The binder, a nanobody, covers a largely helical surface of an HTH domain-containing protein from Chitinophaga. This surface takes in the first helix, a helix near the middle of the chain and a stretch toward the C terminus, mixing hydrophobic and charged side chains.

Target: MSREIFHRIQRIDYFIRIKNTGTPAELAEKIGICERSVYLYLNIMKELGAPIKFSNSRQSYYYDEDGSFMMAFHPKCNVTTRL

Starting nanobody: QVQLQESGGGLVQAGGSLRLSCAASGNIRDILYSGWYRQAPGKEREFVASINWNGNTNYADSVKGRFTISRDNAKNTVYLQMNSLKPEDTAVYYCAVLVVPRDNPDEASVYWGQGTQVTVSS

Numbering runs sequentially along each chain, with no antibody scheme. All structures and effects on binding here are a model's predictions, and none is measured. Each round mutates the best design so far, called the template.

## Round 1: CDR3

What happens on changing alanine 96 to histidine and valine 100 to serine? The pair is computed to be strongly unfavorable. The original residues only graze target Leu48 and Ser2, respectively, yet the variant has no reliable pose. Histidine may crowd a tight space, but neither mutation is tested alone.

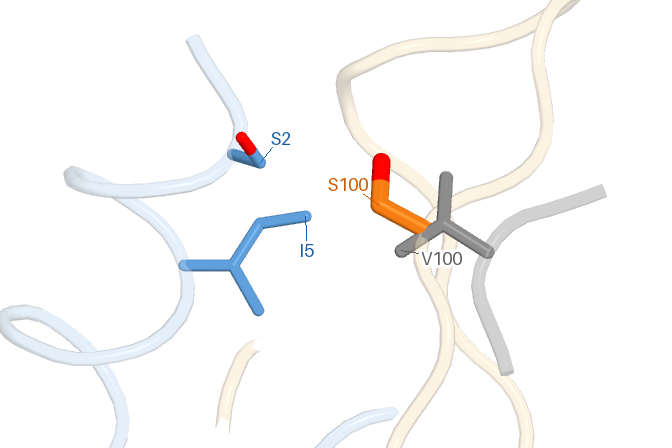
Valine 100 to serine near target Ser2 and Ile5, with the old side chain gray, the new orange and target residues blue. Only one of the repeated predictions is pictured each time, with dashes for its possible hydrogen bonds; the text goes by what most predictions agree on, which may be fewer bonds.

## Round 2: CDR1 and CDR2

How about tyrosine 33 to glutamate with asparagine 54 to leucine? This is computed to be unfavorable, and the pose becomes uncertain. Asn54 has no stable contact to lose, but Tyr33 rests against target Leu48 and Met71, greasy neighbors that probably suit a charge poorly.

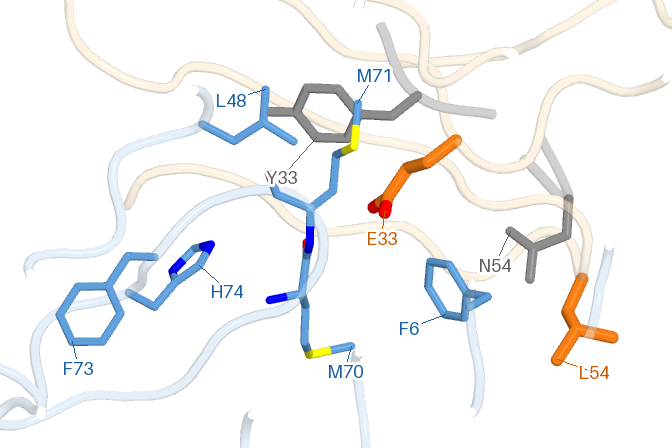
Tyrosine 33 to glutamate and asparagine 54 to leucine, with target Phe6, Leu48 and Met71.

## Round 3: Positions 32 and 53

Do leucine 32 to isoleucine and tryptophan 53 to tyrosine matter? Together they are computed to be favorable, and become the template. Leu32 touches target Ser2, Ile5 and Phe6, Ile32 only Phe6; both aromatics lie against target Arg3 and Phe6. The binder shifts, losing Glu107's salt bridge to target Arg36 but bringing Val100 and Pro105 onto target Ile5 and Asp103 onto target Met1. That reseating may explain the gain.

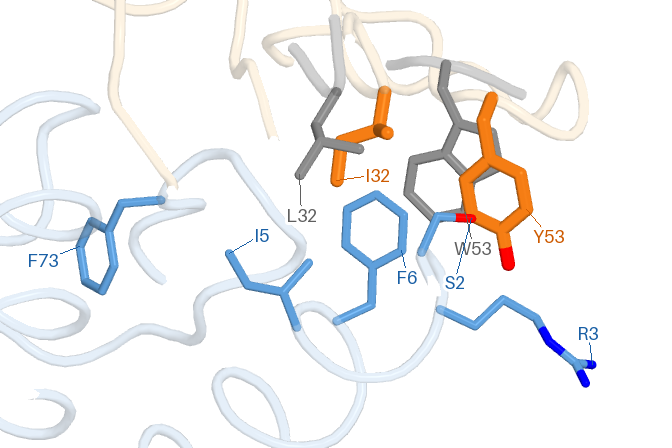
Leucine 32 to isoleucine and tryptophan 53 to tyrosine, with target Arg3, Ile5 and Phe6.

## Round 4: Two acids

Can CDR3 take aspartate 103 to asparagine and glutamate 107 to glutamine? The computed effect is unfavorable. Asp103 packs against target Met1 and Ser2 and hydrogen-bonds to the latter's backbone, while Glu107 brushes target Leu40. Neither amide holds a contact, and Asp106 loses its salt bridge to target Arg8, suggesting the acids help position the loop.

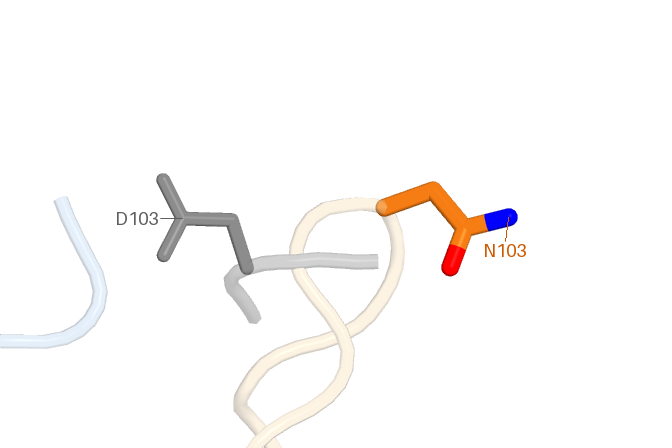
Aspartate 103 to asparagine, with the old binder overlaid on the new pose.

## Round 5: Positions 105 and 110

What of proline 105 to aspartate with valine 110 to leucine? These are computed to be unfavorable. Pro105 meets target Glu4 and Ile5, its backbone hydrogen-bonding to target Tyr41; Asp105 meets only target Met1. Leu110 keeps target Glu47 and Leu48 but, unlike valine, misses Ile44.

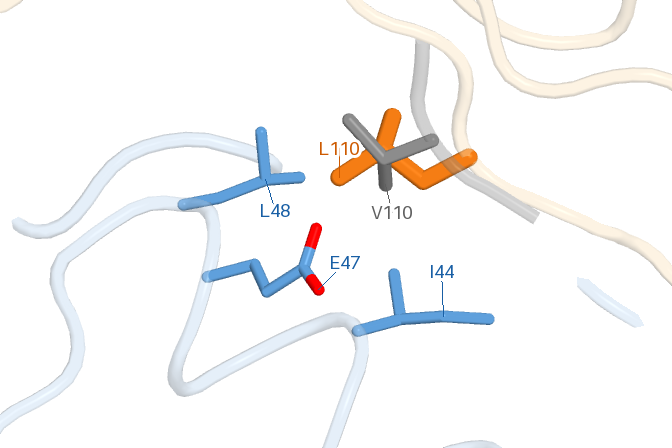
Valine 110 to leucine, with target Ile44, Glu47 and Leu48.

## Round 6: Position 105 alone

And proline 105 to aspartate by itself? It is computed to be neutral, so the template stays. Again Asp105 moves to target Met1, while Asp30 gains a hydrogen bond to target Ser2, perhaps compensating. This points to Leu110 for the previous loss: compact valine seems to fit better.

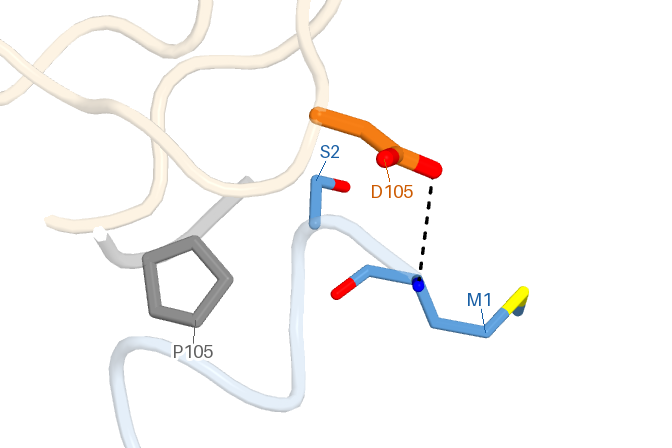
Proline 105 to aspartate near target Met1 and Ser2, with the old binder overlaid on the new pose.

## Round 7: The ring at 53

What does reverting tyrosine 53 to tryptophan do? The computed result is essentially unchanged, and Tyr53 stays. Either ring covers target Arg3 and Phe6, tryptophan adding Ser2. Round 3's gain therefore probably comes from Ile32.

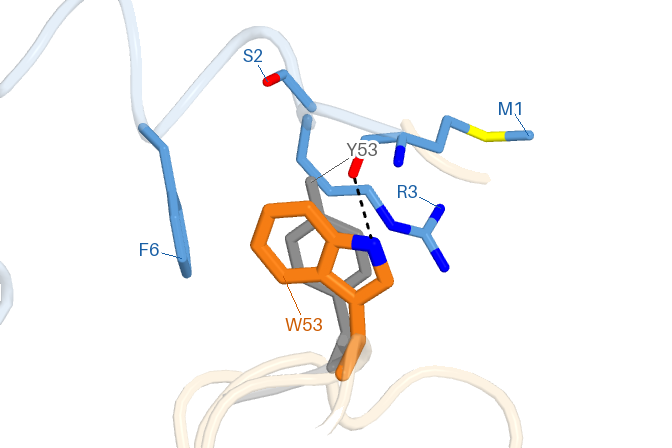
Tyrosine 53 to tryptophan, with target Ser2, Arg3 and Phe6.

## Round 8: Neighbors in CDR2

How do asparagine 52 to glutamine and tyrosine 53 to leucine fare? They are computed to be neutral and are not kept. Leu53 trades target Arg3 and Phe6 for Met1. Where Asn52 skims target Phe6, the longer Gln52 packs against it and hydrogen-bonds to target Met71's backbone, possibly offsetting the missing ring.

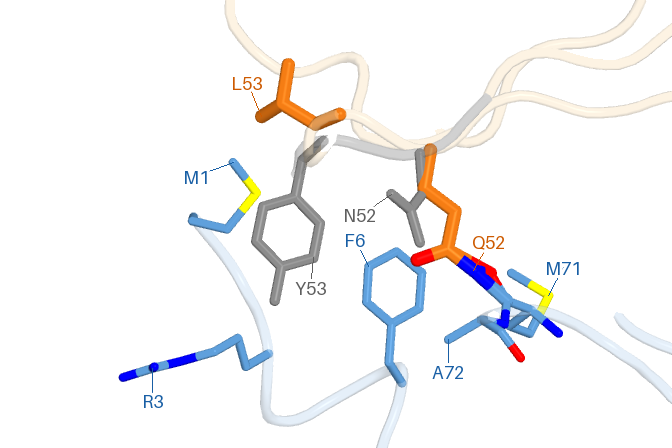
Asparagine 52 to glutamine and tyrosine 53 to leucine, with target Met1, Phe6 and Met71.

## Round 9: Positions 32 and 98

What follows from isoleucine 32 to valine and leucine 98 to glutamate? A strongly unfavorable effect is computed, with no dependable pose. In the template, Ile32 contacts target Phe6 and Leu98 target Ile44. Burying a carboxylate beside that isoleucine is a plausible cause, though valine may contribute.

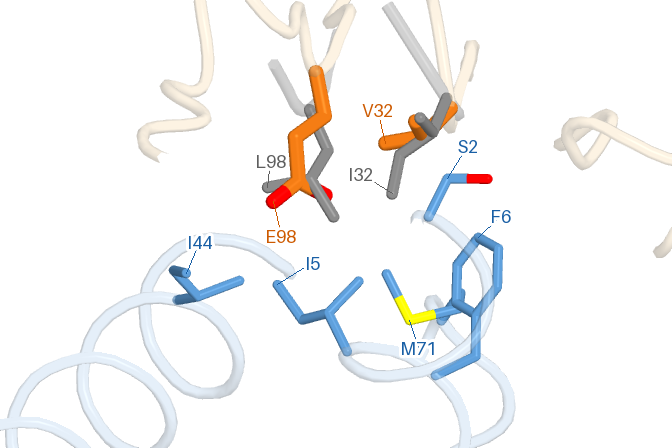
Isoleucine 32 to valine and leucine 98 to glutamate, overlaid on the earlier pose, with target Phe6 and Ile44.

## Round 10: Positions 53 and 106

Is there room for tyrosine 53 to asparagine and aspartate 106 to alanine? The combination is computed to be unfavorable. Asn53 merely brushes target Ser2 and Phe6. Asp106 forms a salt bridge with target Arg8 and hydrogen bonds with Ser37 and Tyr41; alanine's methyl can make none of these and just grazes target Leu40.

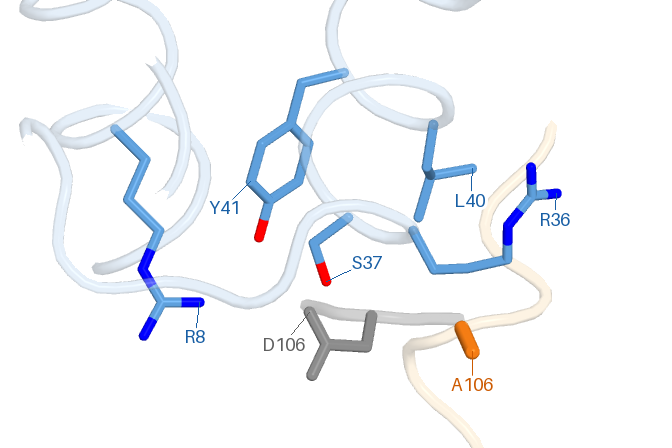
Aspartate 106 to alanine, with target Arg8, Ser37 and Tyr41.

## Round 11: Aliphatic side chains

What about isoleucine 32 to alanine with leucine 98 to isoleucine? This pairing is computed to be unfavorable. Ile98 retains target Ile44 and adds Leu48, but little Ala32 touches target Ser2 instead of Phe6, and Asp106 loses its hydrogen bond to target Tyr41. Either mutation could be responsible.

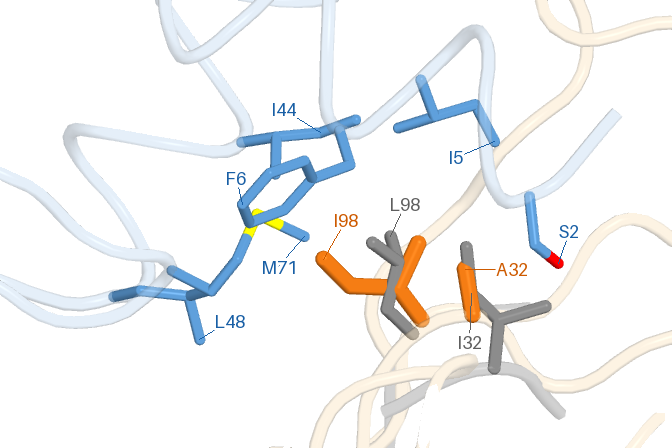
Isoleucine 32 to alanine and leucine 98 to isoleucine, with target Ser2, Phe6, Ile44 and Leu48.

## Round 12: Back to 53 and 106

Where do tyrosine 53 to isoleucine and aspartate 106 to leucine lead? To a result computed to be unfavorable. The pose shifts, and Ile53 scarcely reaches target Phe6. Leu106 leans on target Ser37 but cannot replace aspartate's polar bonds, so bulk seems a poor substitute for charge.

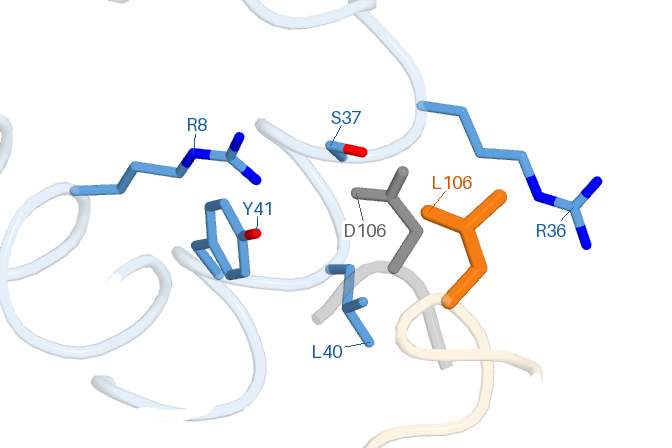
Aspartate 106 to leucine, with target Arg8, Ser37 and Tyr41.

## Round 13: Positions 53 and 105

Suppose we change tyrosine 53 to glycine and proline 105 to methionine? The outcome is computed to be unfavorable. Gly53 makes no lasting contact, Met105 leaves target Glu4, Ile5 and Tyr41 for Met1, and the binder shifts. Since position 105 tolerates aspartate, the missing ring is the likelier cause.

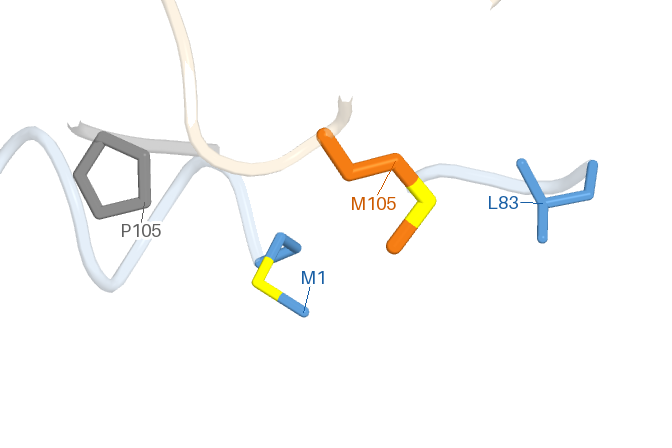
Proline 105 to methionine near target Met1 and Leu83, with the old binder overlaid on the new pose.

## Round 14: Position 52 alone

What does asparagine 52 to tryptophan bring? It is computed to be favorable and joins the template. Asparagine hardly reaches target Phe6, whereas the broad indole spans Phe6, Phe69 and Met71, probably burying more hydrophobic surface. As the pose shifts, Tyr33 releases target Met71 and Ile32 target Phe6, while Asp30 gains a salt bridge to target Arg3.

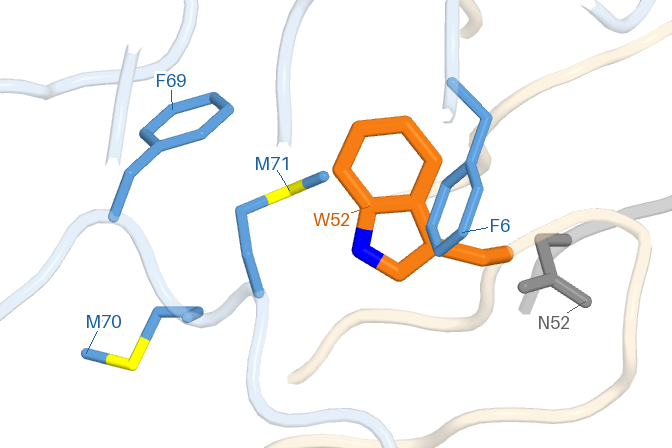
Asparagine 52 to tryptophan, with target Phe6, Phe69 and Met71.

## Round 15: Two asparagines

How does CDR2 respond to asparagine 54 to lysine and asparagine 56 to methionine? The pair is computed to be favorable, and both are carried forward. Asn54 skims target Phe6, and Asn56 hydrogen-bonds to target Ala72's backbone. Both longer replacements instead pack against Phe6, as Ile32 does again. Enclosing that ring may outweigh the lost bond, though their separate shares are unknown.

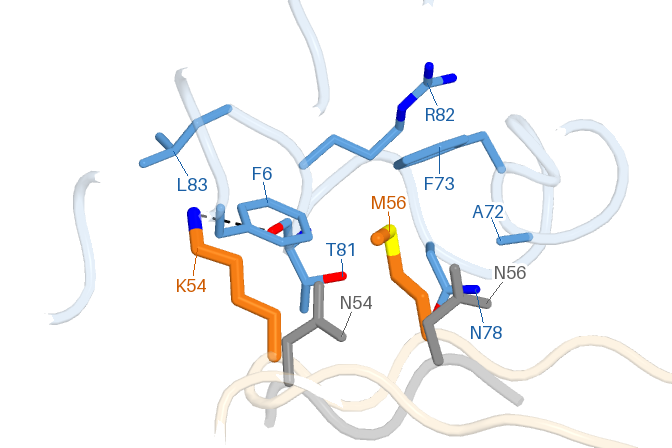
Asparagine 54 to lysine and asparagine 56 to methionine, with target Phe6, Ala72 and Phe73.

## Round 16: Position 53 alone

What does tyrosine 53 to isoleucine do on this template? The mutation is computed to be unfavorable. Ile53 keeps target Phe6 but loses Arg3, and the pose shifts, breaking Asp30's salt bridge to that arginine. A flat ring probably supports the arginine better than a branched chain.

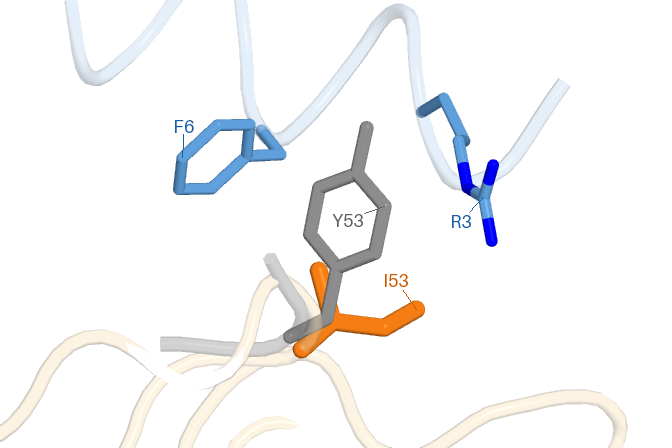
Tyrosine 53 to isoleucine, with target Arg3 and Phe6.

## What the target wants

The best design comes from round 15, carrying Ile32, Trp52, Tyr53, Lys54 and Met56. It is computed to be far more favorable than the start, with a confidently predicted interface.

Final nanobody: QVQLQESGGGLVQAGGSLRLSCAASGNIRDIIYSGWYRQAPGKEREFVASIWYKGMTNYADSVKGRFTISRDNAKNTVYLQMNSLKPEDTAVYYCAVLVVPRDNPDEASVYWGQGTQVTVSS

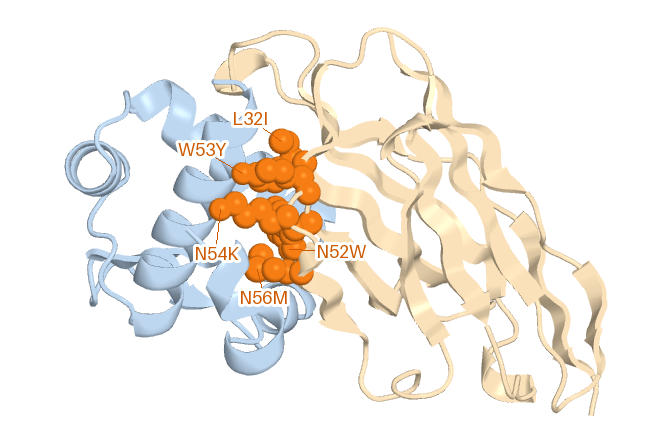
The final complex, with the target pale blue, the binder pale orange and side chains that differ from the start as orange spheres.

The predictions favor surrounding target Phe6 with isoleucine at binder position 32, tryptophan at 52 and long side chains at 54 and 56. They prefer an aromatic at 53, also covering target Arg3, although leucine is tolerated alongside Gln52.

Around target Ile44 and Leu48, they favor keeping the binder's hydrophobic Tyr33, Leu98 and compact Val110. Binder aspartates supply polar anchors: Asp30 to target Arg3, Asp103 to target Ser2's backbone, and Asp106 to target Arg8, Ser37 and Tyr41.

On the evidence of paired mutations, the predictions argue against glutamate at binder positions 33 or 98, tiny side chains at 32 or 53, leucine at 110, histidine at 96 with serine at 100, and stripping CDR3 of its acids.